# Shaping a minibinder against a DUF167 family protein

A tryptophan on a strand is the most distinctive residue of this site, which also takes in the N-terminal loop and one face of a helix. The target is a DUF167 family protein from unclassified Devosia, and the binder is a 91-residue minibinder.

Target sequence: MPTSFEPTLPWRIDAAGLTLLVRVLPNAGRTALDEIMVLGDGRAALKLRVAAIPDKNKANDAVIAVLAQAMGISRSALRITSGATARLKTLHIAGDGPVLAARLAAALPASRDKTSH

Starting binder sequence: QFKFKTANYEFEVTLKKLRPSKDKLLAEFEVKVKSKDGKDSPLFEGVRYVRMSEKGFREIFRILNKAYKKGNARAIALVLAALAAAALSQQ

Predicted structure:
Amino acid sequence: MPTSFEPTLPWRIDAAGLTLLVRVLPNAGRTALDEIMVLGDGRAALKLRVAAIPDKNKANDAVIAVLAQAMGISRSALRITSGATARLKTLHIAGDGPVLAARLAAALPASRDKTSH
Amino acid sequence: QFKFKTANYEFEVTLKKLRPSKDKLLAEFEVKVKSKDGKDSPLFEGVRYVRMSEKGFREIFRILNKAYKKGNARAIALVLAALAAAALSQQ
Repeated sequence: MPTSFEPTLPWRIDAAGLTLLVRVLPNAGRTALDEIMVLGDGRAALKLRVAAIPDKNKANDAVIAVLAQAMGISRSALRITSGATARLKTLHIAGDGPVLAARLAAALPASRDKTSH
Repeated sequence: QFKFKTANYEFEVTLKKLRPSKDKLLAEFEVKVKSKDGKDSPLFEGVRYVRMSEKGFREIFRILNKAYKKGNARAIALVLAALAAAALSQQ
């Protein structure tokens, strides 16, 4: 039996905090957390709207800023660990993993059921 | 109870009890894991425990209570799923 199960959530708790998979999508007019989406390979990612930004460094700063604000944590707790130049990015958020996951889950907008359960 | 999936597995998770334990809280989760191939027999069925600080629990409880007042059932389910995933990883 695996000692760690990976549910269809865009995040995974580890000893140092939380690993989060984000899919960045352009959105004219605002930057905001959106809904959880399932990728073609079955992984879940948090869809994150980012206003059109011509500079990739500013786009990454916007991703970190919106997540930090939504979760009520310091921007210094977040770092991009993979995909800095890609729309699919992996971040690590330092802290108490279970609390971080709860903060993030509560920060998501209300959404319709997308499954039969 | 709620369900969630990974690429290969389905999880069913229920918070059964929450009890004080010394200077921390002990959360008891009932967990069932099935393969995605549709077999009826669970790959794992059992109880898992998560230890958390009183501060951490108060923050999570505050979050759950706020979600409950807003009628945000999805947030409640996601928070419980996160706690269950933590329980599985804290072996």

All structures and effects here come from predicting a complex and scoring its interface, without experimental confirmation. Each design is made from the best design so far and compared with it, and its substitutions are carried forward only where stated.

## Design 1: R48→Y, A85→Q

With R48→Y in strand 4 and A85→Q in helix 2, the binder is predicted to bind much more tightly. A85 rests against target P7, whereas the longer, polar glutamine hydrogen-bonds to the backbone of target W11. Neither residue at position 48 makes a steady contact. The new bond is a plausible cause, but the pose also shifts and neither substitution is tested alone. Both are carried forward.

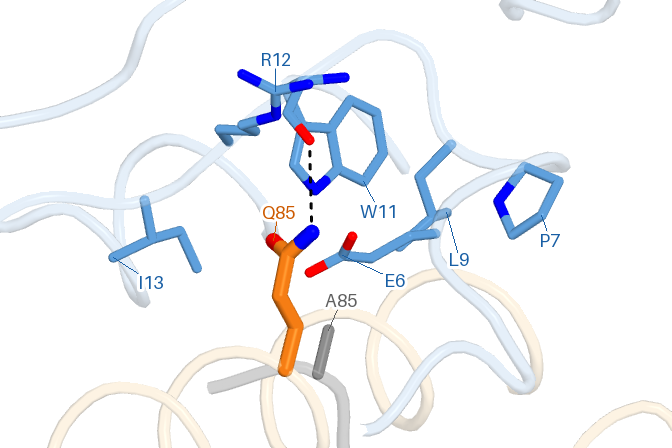
A85→Q near target P7 and W11, with the old side chain gray, the new one orange and target residues blue. Here and below, any dashes link polar atoms that lie close in one sampled model; the text counts only contacts that most of the models share.

## Design 2: L43→E, F44→R, R51→E, Q85→A

Combining L43→E, F44→R and R51→E in strand 4 with Q85→A has a strongly negative predicted effect. In a shifted pose, R44 meets target F5 and neither glutamate finds a partner. Alanine cannot replace the glutamine's bond to target W11, which may explain part of the loss.

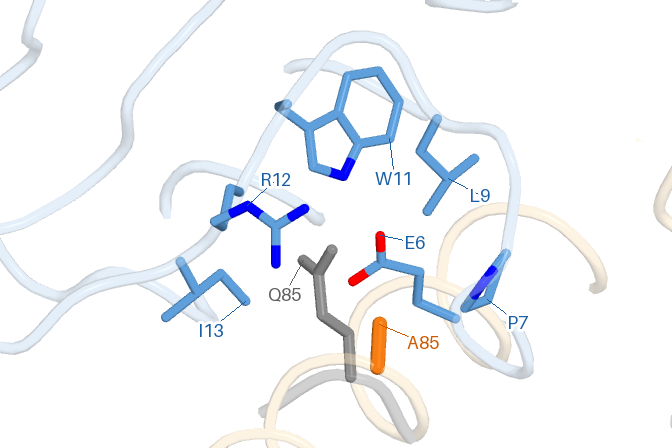
Q85→A beside target P7, W11 and I13.

## Design 3: I60→R, R74→N

I60→R in helix 1 and R74→N in helix 2 greatly reduce predicted binding, and the binder cannot be placed confidently. Beforehand, I60 covers target P98 and V99, while R74 forms a salt bridge with target E35 and a hydrogen bond to the backbone of target P109. A charge probably suits the nonpolar patch poorly, and asparagine lacks arginine's charge and reach.

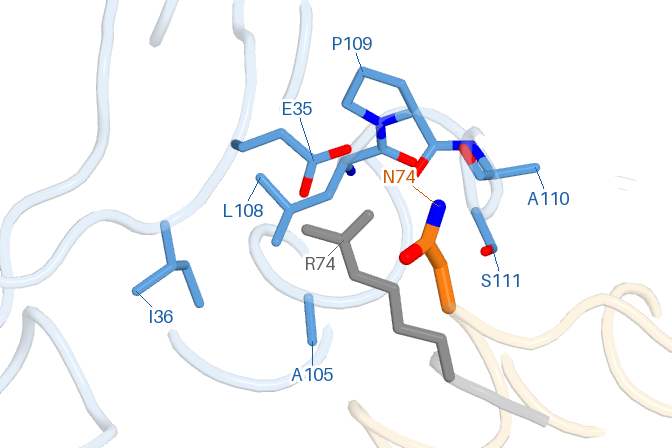
R74→N laid onto the earlier pose, near target E35, L108 and P109.

## Design 4: F44→H, A82→I, L83→Y, L88→V

The design with F44→H, A82→I, L83→Y and L88→V is far inferior by the score and has no reliable pose. In the best design so far, helix 2 sets A82 against target W11 and L83 just within reach of target P98, while F44 and L88 lack steady contacts. Crowding at 82 or 83 is a reasonable guess.

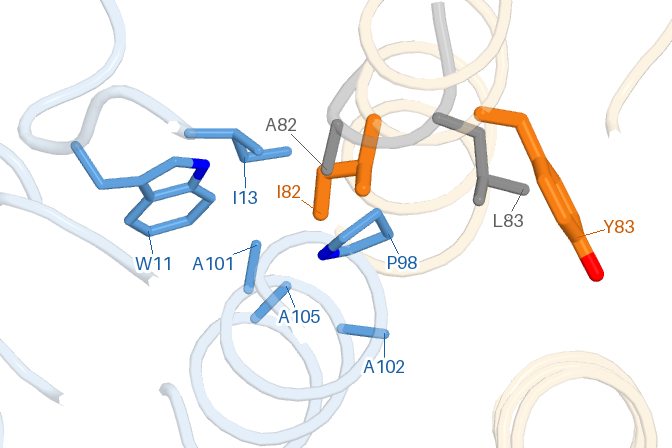
A82→I and L83→Y among target W11, I13 and P98.

## Design 5: V50→K, I60→L, V79→Y, L83→W

Together, V50→K, I60→L, V79→Y and L83→W are predicted to be strongly deleterious, leaving the binder's placement uncertain. All four original residues face the target helix: V50 and L83 graze its P98, I60 covers its P98 and V99, and V79 meets its A102. Two large rings and a charge may be more than this nonpolar surface accommodates.

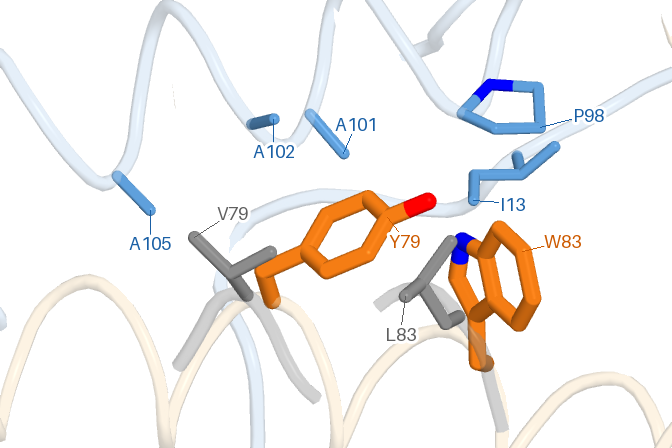
V79→Y and L83→W facing target P98 and A102.

## Design 6: F44→M, S89→W

With F44→M and S89→W, the binder is predicted to bind more weakly. Near the end of helix 2, S89 only brushes target I13, whereas tryptophan lies against target D14 and A15. M44 grazes target E6. Meanwhile, binder A82 loses its contact with target W11, suggesting that packing gained at the edge costs packing at the centre.

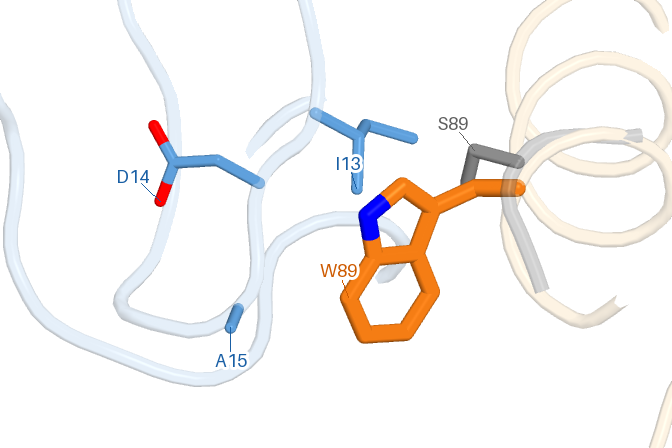
S89→W beside target I13, D14 and A15.

## Design 7: S53→N, Q85→L

S53→N in a loop and Q85→L in helix 2 sharply reduce predicted binding, and no dependable pose emerges. S53 had only a glancing contact with target D96. Leucine's side chain cannot make the glutamine's hydrogen bond to target W11, a likely cost, although the loop substitution may also matter.

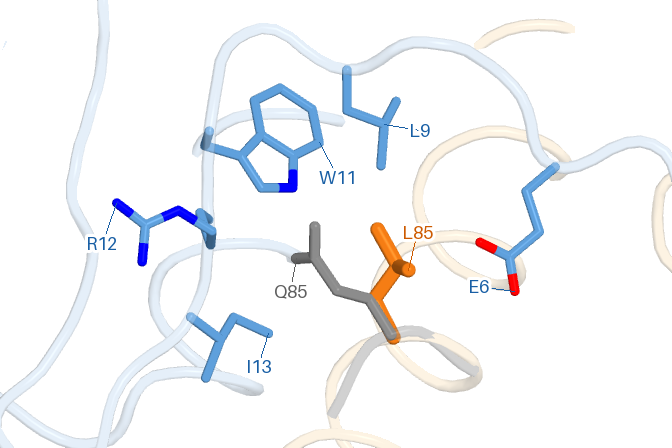
Q85→L near target W11, R12 and I13.

## Design 8: A82→S, A86→Y

The predicted effect of A82→S and A86→Y, both in helix 2, is positive. Serine turns alanine's packing against target W11 into a hydrogen bond with little added bulk. Tyrosine keeps alanine's contact with target P98 and also reaches target I13, spanning helix and strand. Binder L78 gains target W11 as well. These gains appear to outweigh the loss of Q85's backbone bond, and both substitutions are kept.

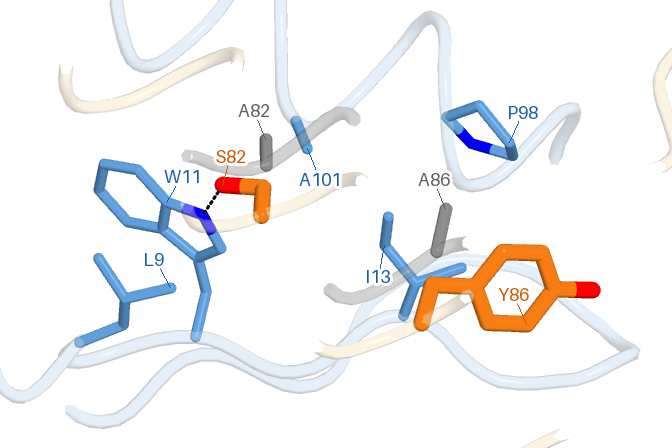
A82→S and A86→Y with target W11, I13 and P98.

## Design 9: P42→S, L43→Y, S82→K, L88→R

A binder carrying P42→S, L43→Y, S82→K and L88→R is predicted to bind far more weakly and cannot be positioned reliably. Of the replaced residues, only S82 has a substantial contact, its hydrogen bond to target W11. A long, charged lysine in that small space is the likeliest problem.

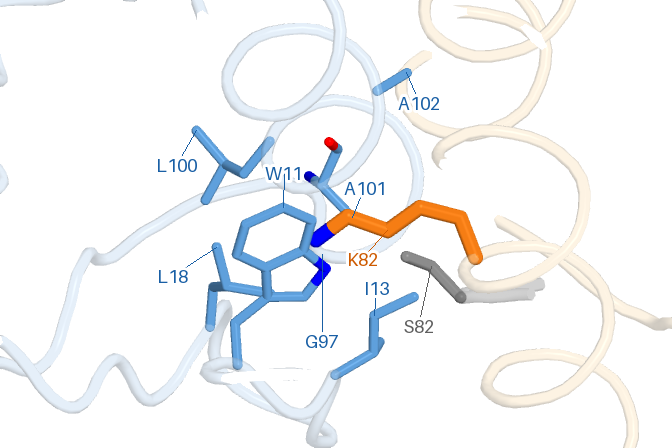
S82→K laid onto the earlier pose, near target W11, I13 and A101.

## Design 10: Y48→V, L78→V

Y48→V and L78→V make the design far inferior by the score. In helix 2, L78 touches target W11, I36 and A105, but the shorter valine no longer reaches I36. Binder position 48 also loses its light contact with target F5. Incomplete filling of the hydrophobic patch around position 78 may account for the drop.

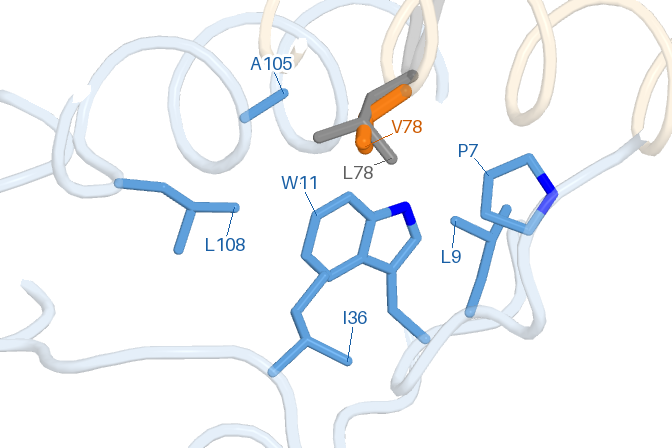
L78→V among target W11, I36 and A105.

## Design 11: E59→M, L88→M

E59→M and L88→M are predicted to be neutral. In helix 1, methionine preserves the glutamate's packing against target V99 but gives up its salt bridge with target R103. Position 88 still has no steady partner. The salt bridge seems dispensable here, though a new contact between binder M52 and target P98 may compensate.

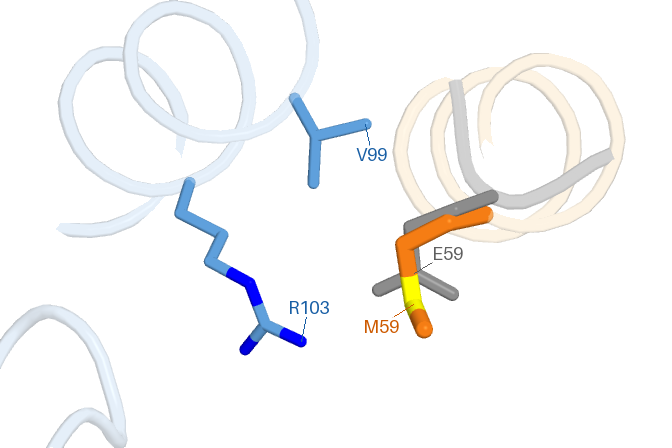
E59→M beside target V99 and R103.

## Design 12: P42→T, Y48→H

After P42→T and Y48→H, predicted binding is essentially unchanged. The pose shifts, and only faint contacts disappear: loop position 42 with target S4, and position 48 with target F5. This tolerance points toward L78→V as the trouble in design 10, although histidine, unlike valine, retains a ring at 48.

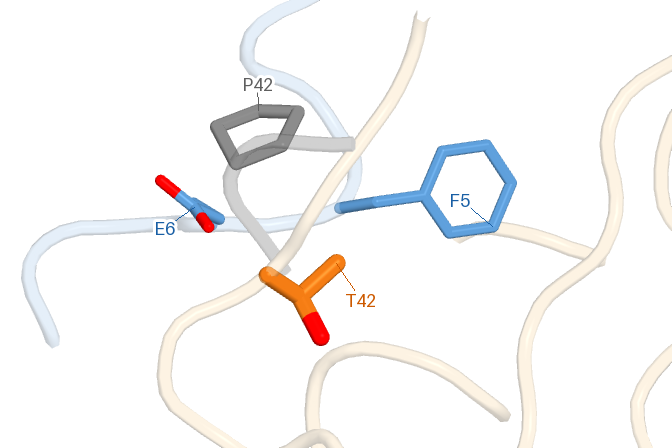
P42→T near target F5 and E6, with the old binder laid onto the new pose.

## Design 13: S53→N, S82→R

S53→N with S82→R has a strongly negative predicted effect and yields no trustworthy pose. Arginine replaces the small serine bonded to target W11, so crowding is again plausible. However, S53→N, beside target D96, also appears in design 7 and cannot be cleared of blame.

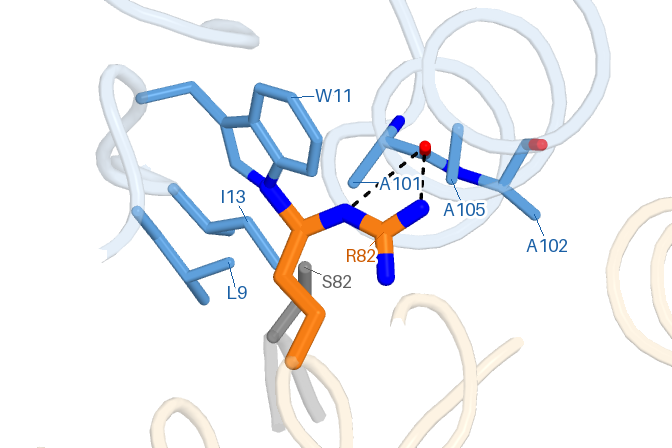
S82→R among target W11, I13 and A101.

## Design 14: K22→G, L43→E, F44→R, L88→A

The design with K22→G, L43→E, F44→R and L88→A is about equal by the score. Positions 22, 43 and 88 lack steady contacts before and after. As the pose shifts, position 44 leaves target F5 and skims target P2 and T3, while binder F11 and V33 take over at F5. Since L43→E and F44→R are tolerated here, Q85→A or R51→E more likely explains design 2.

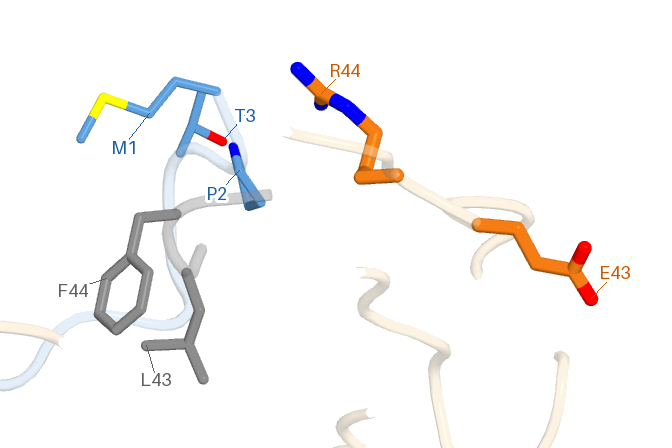
F44→R and L43→E near target M1, P2 and T3, with the old binder laid onto the new pose.

## Design 15: S53→A, L88→R

S53→A and L88→R leave predicted binding about the same. Position 53 loses its faint contact with target D96. Previously unengaged, position 88 forms a salt bridge with target E6, and binder Q85 gains a bond to the backbone of target I13. The contacts do not explain why these additions bring no benefit.

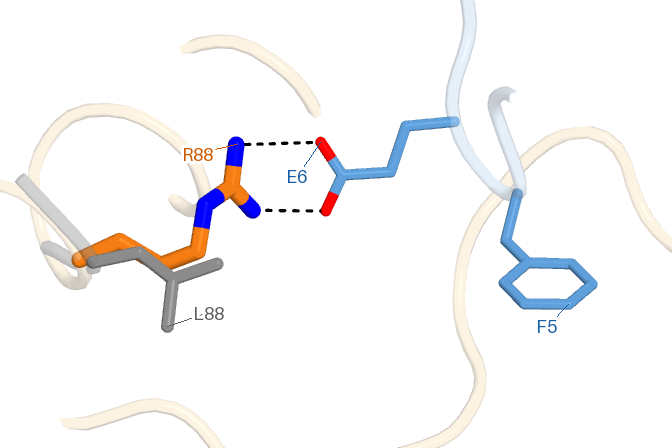
L88→R beside target F5 and E6.

## Design 16: F11→L, G46→R, G56→S, V79→I

With F11→L, G46→R, G56→S and V79→I, predicted binding is improved. In strand 2, L11 settles against target F5, where the phenylalanine had no steady contact. In helix 1, S56 hydrogen-bonds to target D96, which glycine only approached. I79 keeps valine's contact with target A102, and R46 has no steady partner.

Binder Y9, V31 and Y48 also gain contacts with target P2, F5 and E6, respectively. A better hold on the N-terminal loop may contribute, but no single substitution can be credited. All four are carried forward.

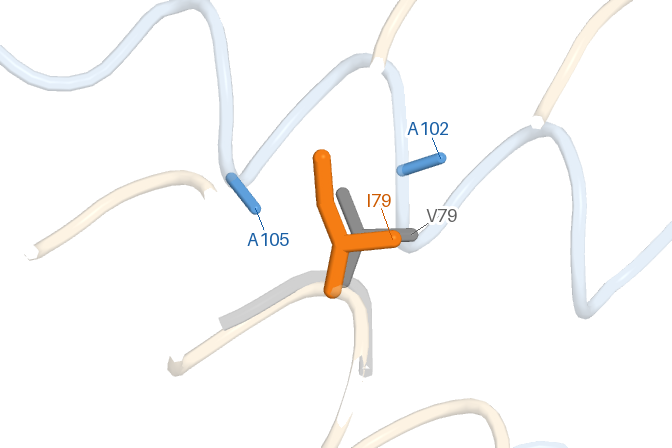
V79→I facing target A102 and A105.

## Design 17: F44→L, I79→V, A81→Y, S82→W

F44→L, I79→V, A81→Y and S82→W are predicted to be highly deleterious as a set. W82 trades serine's hydrogen bond for broad packing around target W11, Y81 adds a bond to the backbone of target P7, and V79 still meets target A102. But the pose shifts, and binder positions 9, 31, 44 and 48 lose packing on the target's N-terminal loop. The large rings may gain their local contacts by displacing the binder's sheet.

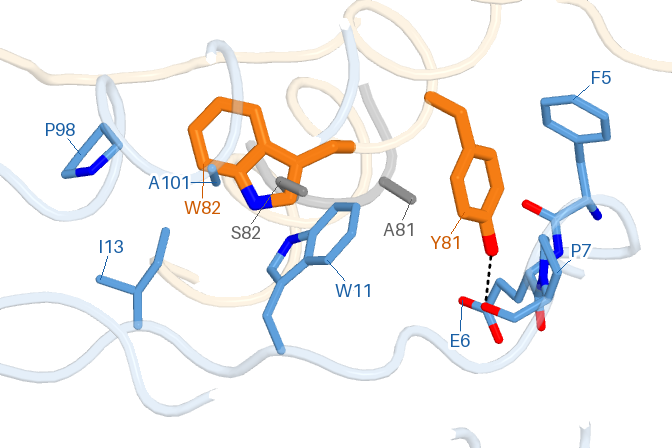
S82→W and A81→Y among target P7, W11, I13 and P98.

## Design 18: N65→D, S89→Q

The predicted effect of N65→D in helix 1 and S89→Q in helix 2 is neutral. Neither original residue has a steady contact, and D65 gains none. Q89 hydrogen-bonds to the backbone of target I13, but a bond near the helix end may do little more than replace one to water.

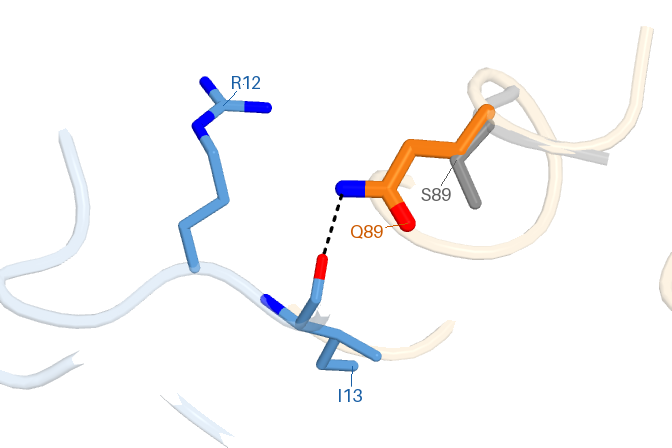
S89→Q beside target R12 and I13.

## What this target wants from a binder

Design 16 is the best overall and is predicted to bind much more tightly than the start. It carries F11→L, G46→R, R48→Y, G56→S, V79→I, A82→S, A85→Q and A86→Y.

Final binder sequence: QFKFKTANYELEVTLKKLRPSKDKLLAEFEVKVKSKDGKDSPLFERVYYVRMSEKSFREIFRILNKAYKKGNARAIALILASLAQYALSQQ

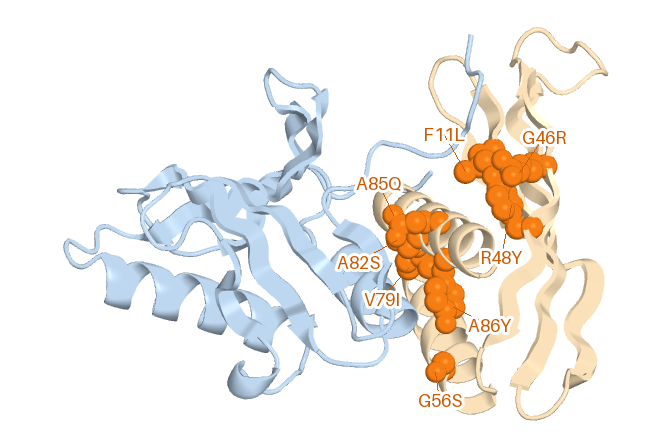
The final complex, with the target pale blue, the binder pale orange and side chains that differ from the start as orange spheres.

The predictions favor a close fit of binder helix 2 around target W11. This means a hydrophobic residue with leucine's reach at 78, small residues at 81 and 82, and a glutamine at 85 that can bond to the target strand's backbone. Serine at 82 is favored together with tyrosine at 86, which spans target I13 and P98.

Against the target helix, they favor aliphatic side chains at binder positions 60, 63 and 79. Polar contacts border this patch, with binder S56 meeting target D96 and binder R74 meeting target E35, though neither is tested alone. On the sheet, binder L11, V31, F44 and Y48 give target F5 a nonpolar surface that tolerates some variation.

The predictions disfavor designs that put bulk at 82 or large rings at 79 and 83, shorten 78, remove the amide at 85, or combine a charge at 60 with the loss of R74. Each warning rests on grouped substitutions. Extra contacts from positions 88 and 89 bring no predicted gain, so preserving the central fit appears to matter more than extending the rim.